How single replacements reshape a nanobody against a bacterial thioredoxin family protein

The target is a thioredoxin family protein from bacteria, and the binder is a nanobody, a single antibody domain that reaches its target mostly through three loops, CDR1, CDR2 and CDR3. Residues in both chains are numbered sequentially along the sequences shown.

Target sequence: MKEVKLFMFDGCPHCRRAQELIDAILAEHPEYARVPLTVIDERLHPEVADQHDYYYVPTLFVGGEKLMEGAPSREAIEKVFARAVEA

Starting nanobody sequence: QVQLQESGGGLVQPGGSLRLSCAASGDVSKIRWIGWYRQSPGKQRELVATIDSDGNTYHVYSVKGRFTISRENAKNAWYLQMNSLKPEDTGVYYCHAKLRGGRGSWGQGTQVTVSS

Predicted complex (target, then binder):
């Protein structure tokens, strides 16, 4: 089981939608709630953001692998958590 | 890659003003946004303000109304105008550039001291 990292910044509309989708998915899938989730504001923590290769927010990583970048979708986020549980 | 150099720090009395500059060289077209950060004695480095490539700005609560981040495109330079300075604004100020493709770049810092 691998950690999921969400890169975002406060006030980003796509980032807010991604967090809303994550909340909904975790409520519907108790098996995903055990996945460690770290939410990182890239402007508050540039040192962490600088260690990851992405251009747009929101971006989701599973371990070191980027699985979603940009405008979020429910399907994309469900695949992120499925990958994290399988690892 | 982008190189950043800060300037404009110094000693100033409370209520005074300073203007910090951040000059960028190298592949400046890759800059997504520039931020100013500061590190006060005994504290962790903290965000002060950001400006993105569209000119949208954000200032943290403690400096809102006193500090203004800005950009001069012709010079590849960014500025932090600091007015109504207080002793708690004392620290080393850094500019940071977030680049496309994840890598960031930091300047070396400039000291700001607000003291009587």
């Amino acid at each position: 089981m691998k950690e999921v990292k969400l890169f975002m910044f406060d006030g980003c509309p796509h980032c807010r939608r991604a967090q809303e989708l994550i909340d909904a998915i975790l409520a519907e899938h108790p098996e995903y709630a055990r996945v460690p989730l770290t939410v990182i504001d890239e402007r508050l923590h540039p040192e962490v953001a600088d260690q990851h290769d992405y251009y747009y927010v929101p971006t989701l990583f599973v371990g070191g692998e980027k699985l979603m970048e940009g405008a979020p979708s429910r399907e994309a986020i469900e695949k992120v958590f499925a990958r994290a549980v399988e690892a | 890659q982008v190189q950043l150099q800060e300037s404009g720090g110094g000693l100033v009395q409370p209520g005074g003003s300073l203007r910090l500059s951040c000059a960028a060289s190298g592949d400046v077209s890759k800059i997504r946004w520039i931020g100013w950060y500061r590190q006060s004695p005994g504290k962790q480095r903290e965000l002060v303000a950001t400006i993105d490539s569209d000119g949208n700005t954000y200032h943290v609560y403690s400096v809102k109304g006193r500090f203004t981040i800005s950009r001069e495109n012709a010079k590849n330079a960014w500025y932090l105008q600091m007015n109504s300075l207080k002793p708690e604004d004392t620290g080393v100020y850094y500019c940071h550039a977030k680049l496309r493709g994840g890598r960031g770049s930091w300047g070396q810092g400039t000291q700001v001291t607000v003291s009587s």

Everything said here about binding, structures and rankings alike, comes from computer prediction and not from laboratory measurement.

The first variant carries Thr50Ser, a replacement in CDR2 of the nanobody, and ranks about the same as the starting design, which therefore stays the best design so far. Thr50 hydrogen-bonds to the target's Arg43 and packs against it. Ser50 keeps the hydrogen bond but loses the packing, probably because serine lacks threonine's methyl group. The binder's Arg32 also comes close to Arg43, placing two positive charges near each other.

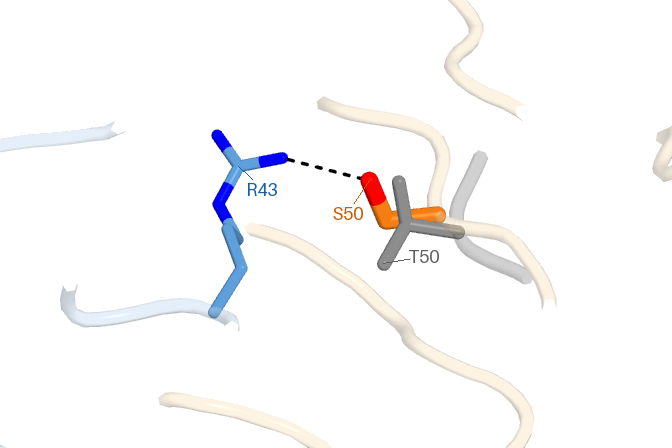
Thr50Ser beside the target's Arg43, with the old side chain in gray, the new one in orange and the target in blue. These views use one predicted model apiece and draw its polar contacts as dashes; the description keeps to bonds found in a majority of the models.

The next variant makes the replacement Gly104Arg, in CDR3, and ranks far worse, so it is set aside. In the best design so far, the backbone of Gly104 hydrogen-bonds to the target's Asp50. With Arg104 the prediction no longer settles on a dependable placement. Arginine's charge is opposite to that of Asp50, yet this does not rescue the variant; a likely reason is that so large a side chain does not fit where glycine had none.

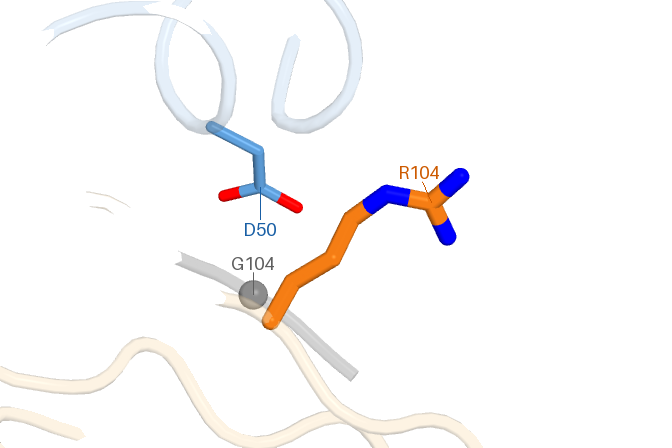
Gly104Arg beside the target's Asp50.

Two CDR3 replacements arrive together in the following variant, Leu99Phe and Gly102Pro. It ranks better and becomes the best design so far. Residue 99 makes only slight contact with the target's Tyr54, before and after. Gly102 merely grazes several target residues, whereas Pro102 packs on Asp53, and the binder's Lys98 now packs on Asp50. Proline's extra bulk may account for the new contact at 102, but the gain in ranking belongs to the pair.

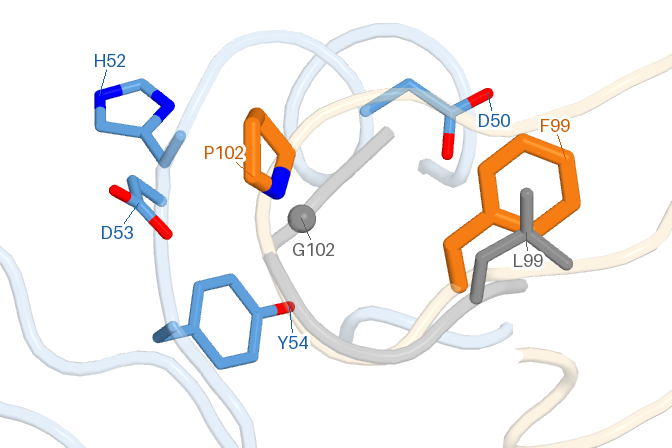
Leu99Phe and Gly102Pro near the target's Asp50, His52, Asp53 and Tyr54.

Trp33Tyr in CDR1 is then combined with Gly101Arg in CDR3. This variant ranks worse, and the best design so far is kept. There, Trp33 packs on the target's Glu42 and Arg43 and hydrogen-bonds to Glu42, while Gly101 pairs backbone to backbone with Tyr54. Neither new residue has a reliably predicted position. Arginine's bulk at 101 may disturb the close backbone pairing, but the two replacements cannot be told apart.

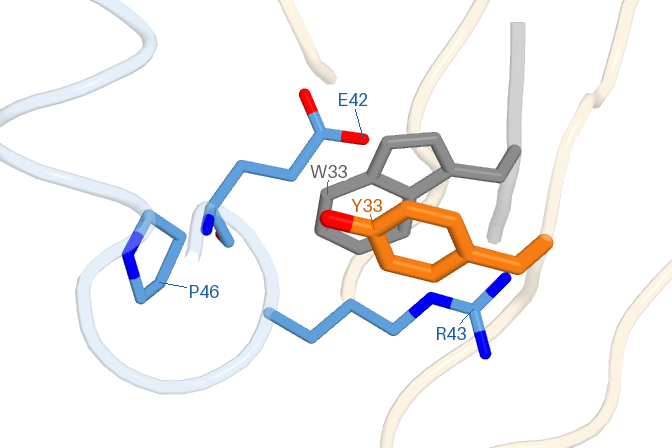
Trp33Tyr near the target's Glu42, Arg43 and Pro46.

The same two positions change again in a variant with Trp33Lys and Gly101Tyr, which also ranks worse and is not carried forward. The contacts at stake are those just described, and again the predicted arrangement is too uncertain to read. Lysine gives up the aromatic surface of tryptophan and brings a positive charge near Arg43, which plausibly hurts, though the change at 101 may matter as much.

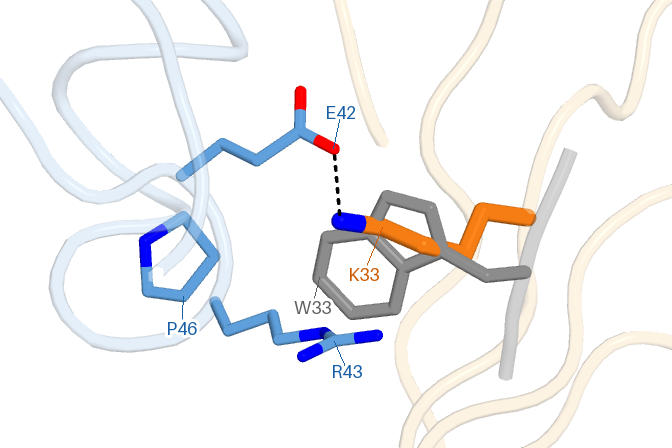
Trp33Lys near the target's Glu42, Arg43 and Pro46.

Arg100Trp, a single replacement in CDR3, gives a variant that ranks better and becomes the best design so far. Arg100 packs on the target's Tyr55; Trp100 packs on both Tyr55 and Tyr56. A broad aromatic side chain probably suits this tyrosine-rich stretch better than a charged, flexible one. Elsewhere, the binder's Tyr58 starts to pack on Arg43, while Thr50 loses its hydrogen bond to that same residue.

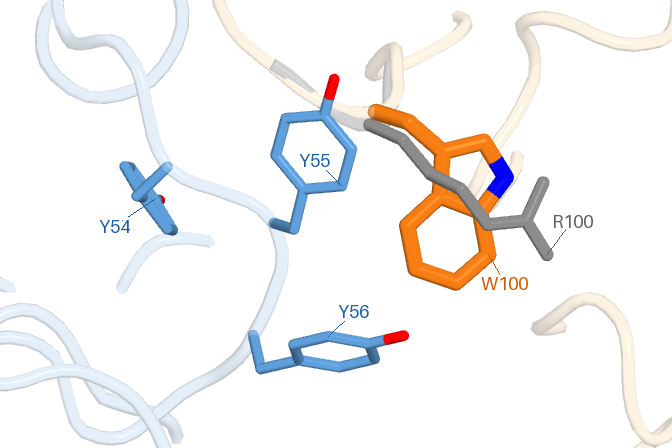
Arg100Trp near the target's Tyr54, Tyr55 and Tyr56.

With Trp33Phe in CDR1 and Arg103Gly in CDR3, the next variant ranks better, and both replacements are carried forward. The listed contacts hardly move: Phe33 packs on the target's Glu42 and Arg43 as Trp33 does, and residue 103 keeps its backbone-to-backbone hydrogen bond with Asp50. The contacts therefore do not explain the improvement, nor do they show which replacement brings it. They do show that the smaller phenylalanine ring can cover the same two target residues.

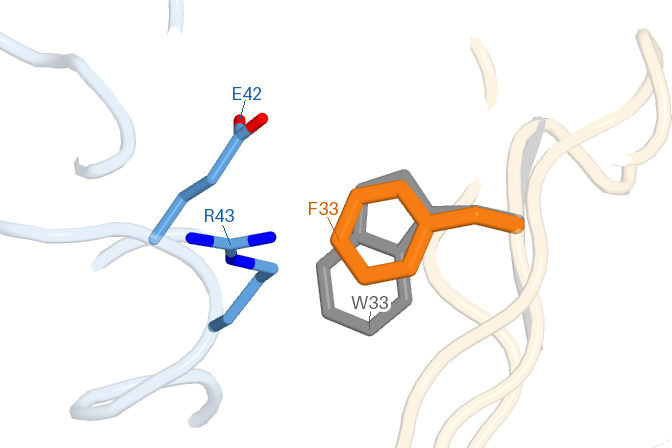
Trp33Phe beside the target's Glu42 and Arg43.

Arg32Tyr, in CDR1, comes next. The variant ranks better and is the new best design so far, even though it gives up a salt bridge. Arg32 pairs its charge with the target's Glu42 and hydrogen-bonds to the backbone of Tyr55. Tyr32 instead hydrogen-bonds to Glu42 and packs on it, so one plausible reading is that a polar group on an aromatic ring serves this spot better than a full charge. In addition, Thr50 regains its hydrogen bond to Arg43 and His96 packs on Asp50, while Tyr58 loses its packing on Arg43.

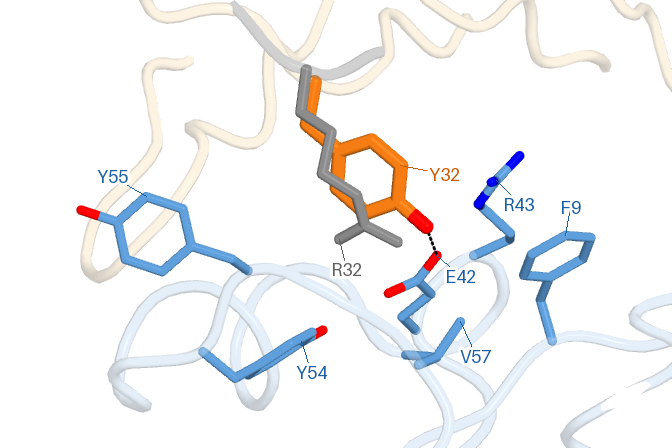
Arg32Tyr among the target's Phe9, Glu42, Arg43, Tyr54, Tyr55 and Val57.

In CDR2, Asn56Asp yields a variant that ranks about the same, so the best design so far does not change. Neither Asn56 nor Asp56 has a lasting contact with the target. The added negative charge apparently sits too far from the target to matter much.

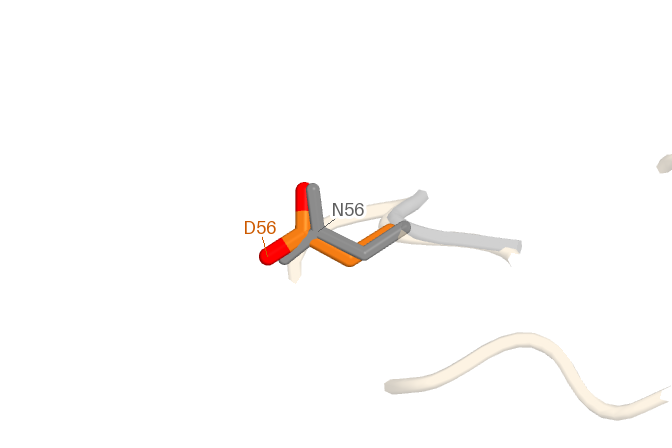
Asn56Asp, with no target residue close enough to be drawn.

Ser29Arg and Ile34Val, both in CDR1, are made together, and the variant ranks level with the best design so far, which is retained. Neither position holds a steady contact with the target before or after. That fits the flat result, although it cannot rule out small effects that cancel.

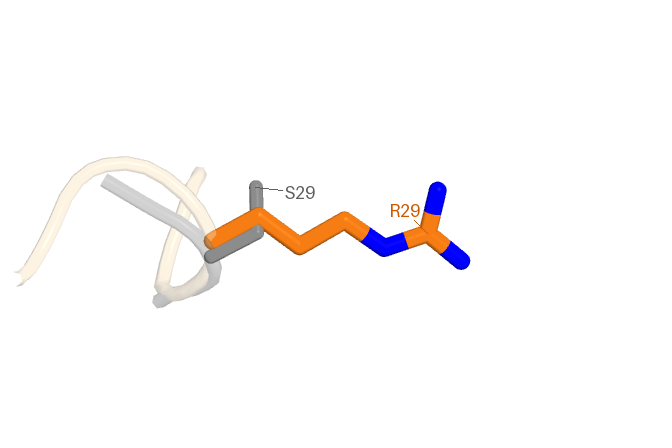
Ser29Arg, with no target residue close enough to be drawn.

A variant with Tyr32Phe in CDR1 ranks far worse, and Tyr32 stays. This replacement removes only the hydroxyl group. Tyr32 hydrogen-bonds to the target's Glu42 and packs on it; Phe32 makes no more than passing contact with Glu42 and Tyr55. Because nothing else changes in the sequence, the hydroxyl itself appears important, most likely because an acidic partner favors a polar group over a bare ring.

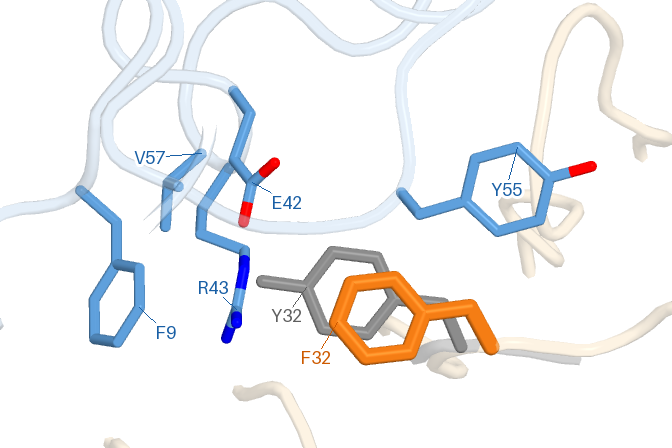
Tyr32Phe among the target's Phe9, Glu42, Arg43, Tyr55 and Val57.

Lys30Arg, also in CDR1, leaves the ranking about the same, and the best design so far stands. Residue 30 has no steady contact with the target in either form, and the replacement keeps the positive charge, so little reason for a shift is visible.

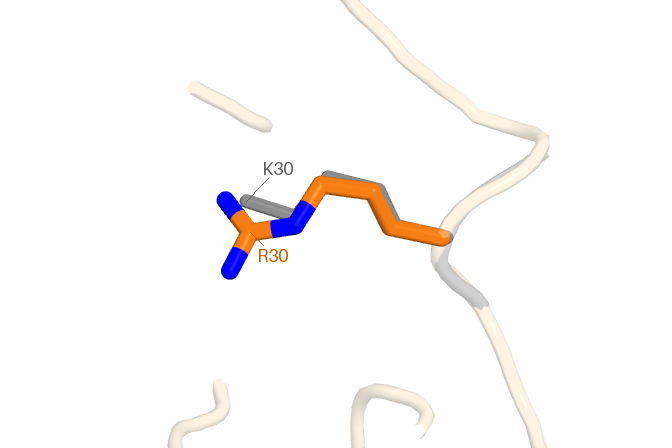
Lys30Arg, with no target residue close enough to be drawn.

Ser29Arg now appears by itself. The variant ranks about the same and is not adopted. Serine and arginine alike stay clear of lasting target contact here, so even a large change in size and charge at this CDR1 position seems to have little effect.

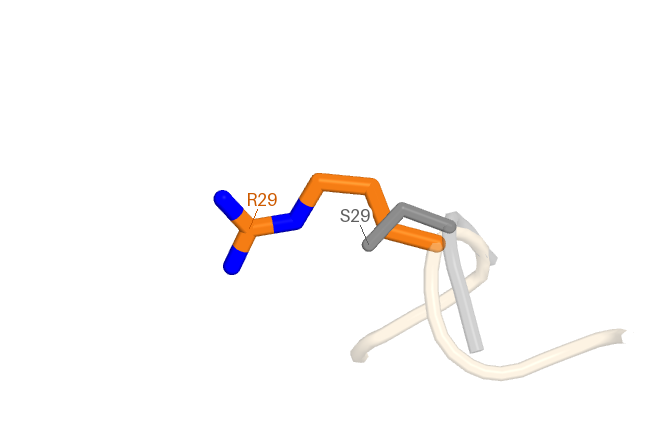
Ser29Arg as a lone replacement, with no target residue close enough to be drawn.

Gly103Arg restores the starting residue at this CDR3 position within the best design so far, and the variant ranks far worse. Gly103 is kept. The backbone-to-backbone hydrogen bond with the target's Asp50 is predicted with either residue, so the listed contacts do not explain the drop. The bulk of arginine may be poorly tolerated here. The result also suggests that Arg103Gly contributed to the earlier improvement it shared with Trp33Phe, though it leaves the share of Phe33 open.

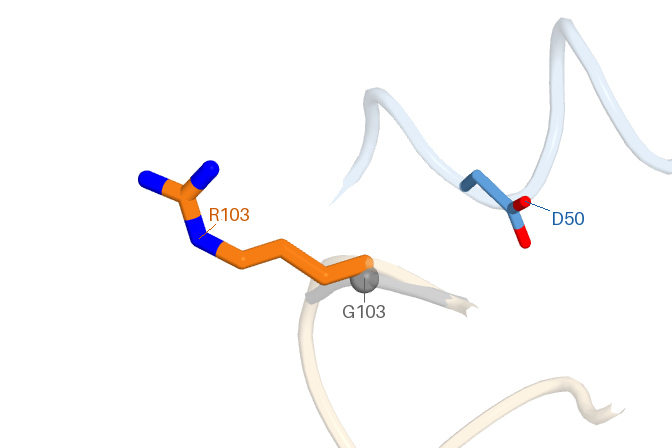
Gly103Arg beside the target's Asp50.

His96Asn and Gly101Ile, both in CDR3, together give a variant that ranks far worse, and neither is kept. His96 packs on the target's Pro46 and Asp50 and hydrogen-bonds to Asp50, while Gly101 pairs with Tyr54 through the backbone. The variant has no trustworthy predicted placement. Asparagine is polar but lacks histidine's ring, which may cost packing; isoleucine's bulk at 101 is an equally possible cause.

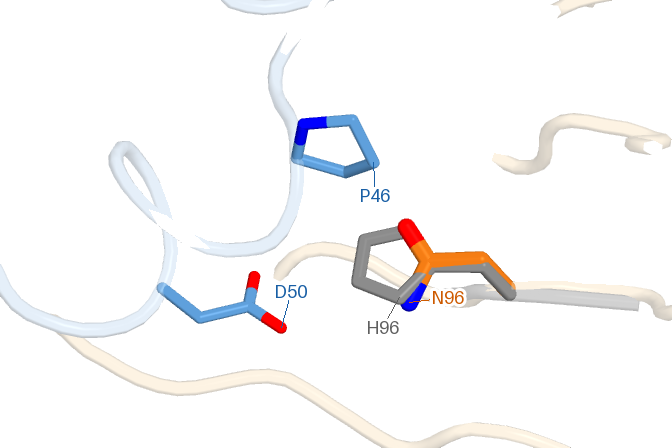
His96Asn, laid onto the earlier design's pose, near the target's Pro46 and Asp50.

Two neighbors in CDR3 change in the variant with Ala97Ser and Lys98Arg, which ranks far worse and is dropped. Ala97 only brushes the target's Asp50, but Lys98 packs on Ala49, Asp50 and Tyr54. Both replacements are chemically modest, and arginine keeps lysine's charge, so charge alone is evidently not enough. With no dependable pose to compare, the cause and the share of each replacement remain unclear.

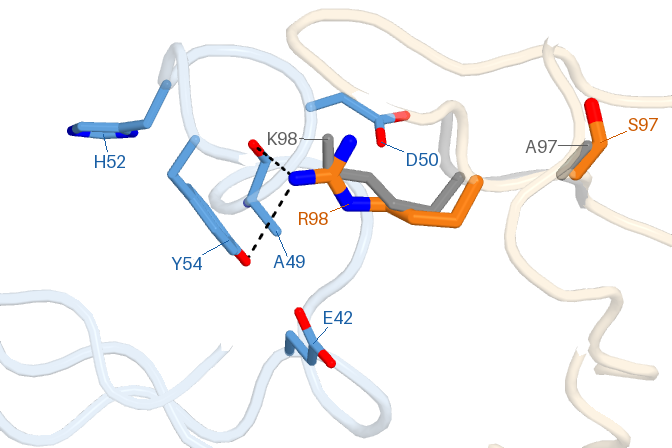
Ala97Ser and Lys98Arg near the target's Glu42, Ala49, Asp50, His52 and Tyr54.

Gly104Phe, in CDR3, makes a variant that ranks worse, so Gly104 remains. Here the contact list looks richer: Phe104 packs on the target's Asp50, where Gly104 has only slight contact, Lys98 hydrogen-bonds to the backbone of His52, and Trp106 hydrogen-bonds to Asp50. Against this, Gly103 loses its backbone pairing with Asp50. The bulky ring may force that loss, and the new contacts do not make up for it in the ranking.

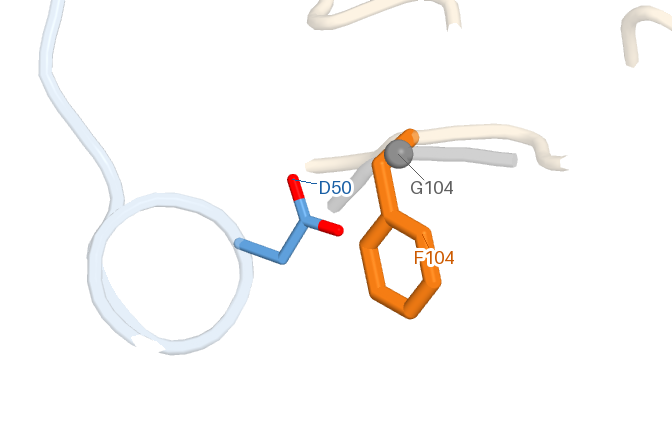
Gly104Phe beside the target's Asp50.

Phe33Ser in CDR1 and Gly101Ser in CDR3 form a pair whose variant ranks far worse, leaving the best design so far in place. Phe33 packs on the target's Glu42 and Arg43, and Gly101 holds its backbone pairing with Tyr54; neither contact can be read with confidence in the variant. Serine is too small to replace the packing of phenylalanine, a likely part of the problem, but the effect of Gly101Ser is not separated.

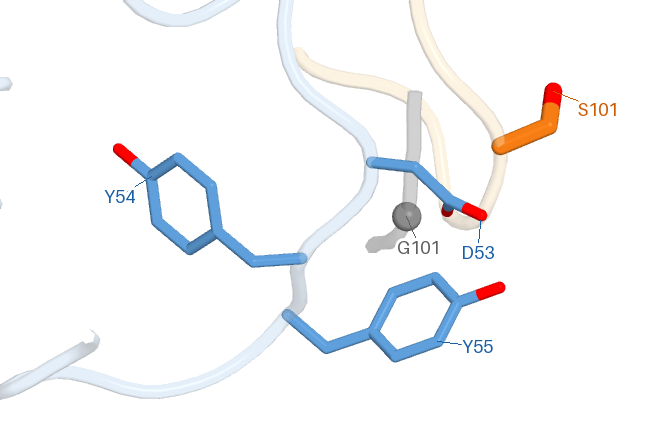
Gly101Ser near the target's Asp53, Tyr54 and Tyr55.

Thr50Asn, in CDR2, ranks worse, and Thr50 is retained. Asn50 still hydrogen-bonds to the target's Arg43 and packs on it, just as Thr50 does. The contacts give no explanation for the decline.

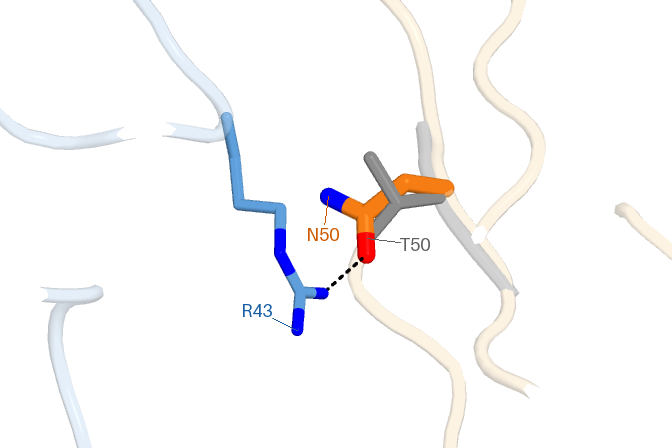
Thr50Asn beside the target's Arg43.

The overall best is thus the variant that introduced Arg32Tyr, which also carries Trp33Phe, Leu99Phe, Arg100Trp, Gly102Pro and Arg103Gly. It ranks far better than the starting design, and its interface is predicted with confidence.

Final nanobody sequence: QVQLQESGGGLVQPGGSLRLSCAASGDVSKIYFIGWYRQSPGKQRELVATIDSDGNTYHVYSVKGRFTISRENAKNAWYLQMNSLKPEDTGVYYCHAKFWGPGGSWGQGTQVTVSS

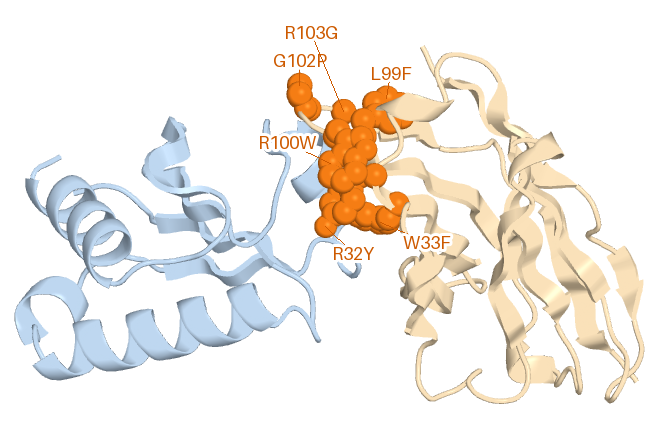
The whole final complex, with the target in pale blue, the nanobody in pale orange and the side chains that differ from the start as orange spheres.

For this target, the predictions favor a binder that meets Glu42 and Arg43 with CDR1 and CDR2, and the stretch from Ala49 to Tyr56 with CDR3. Position 32 wants an aromatic ring with a hydroxyl group: tyrosine ranks above arginine, and phenylalanine falls far behind. Position 33 appears to want a ring that packs on Glu42 and Arg43. Phenylalanine and tryptophan both do so, while tyrosine, lysine and serine fail only in company with changes at 101. At position 50, threonine or serine is favored over asparagine.

In CDR3, a broad aromatic side chain at 100 suits Tyr55 and Tyr56. Proline at 102 is favored together with phenylalanine at 99, their separate shares unknown. Glycine is the safest choice at 103 and 104, where larger side chains rank lower. Glycine at 101 also looks worth keeping, since every variant that replaces it ranks worse, though always alongside another change. His96 and Lys98 are best left alone for the same reason and with the same doubt. The framework residues Tyr37, Leu47 and Trp106 also touch the target but are never varied, so their importance is untested.

What the predictions advise against is bulk in the glycine-rich part of CDR3, loss of the hydroxyl at 32, and trust in contact lists alone, since a variant can keep or even gain contacts and still rank worse. Positions 29, 30 and 56 lie away from the target and tolerate the replacements tried, which makes them poor places to seek a better predicted interface.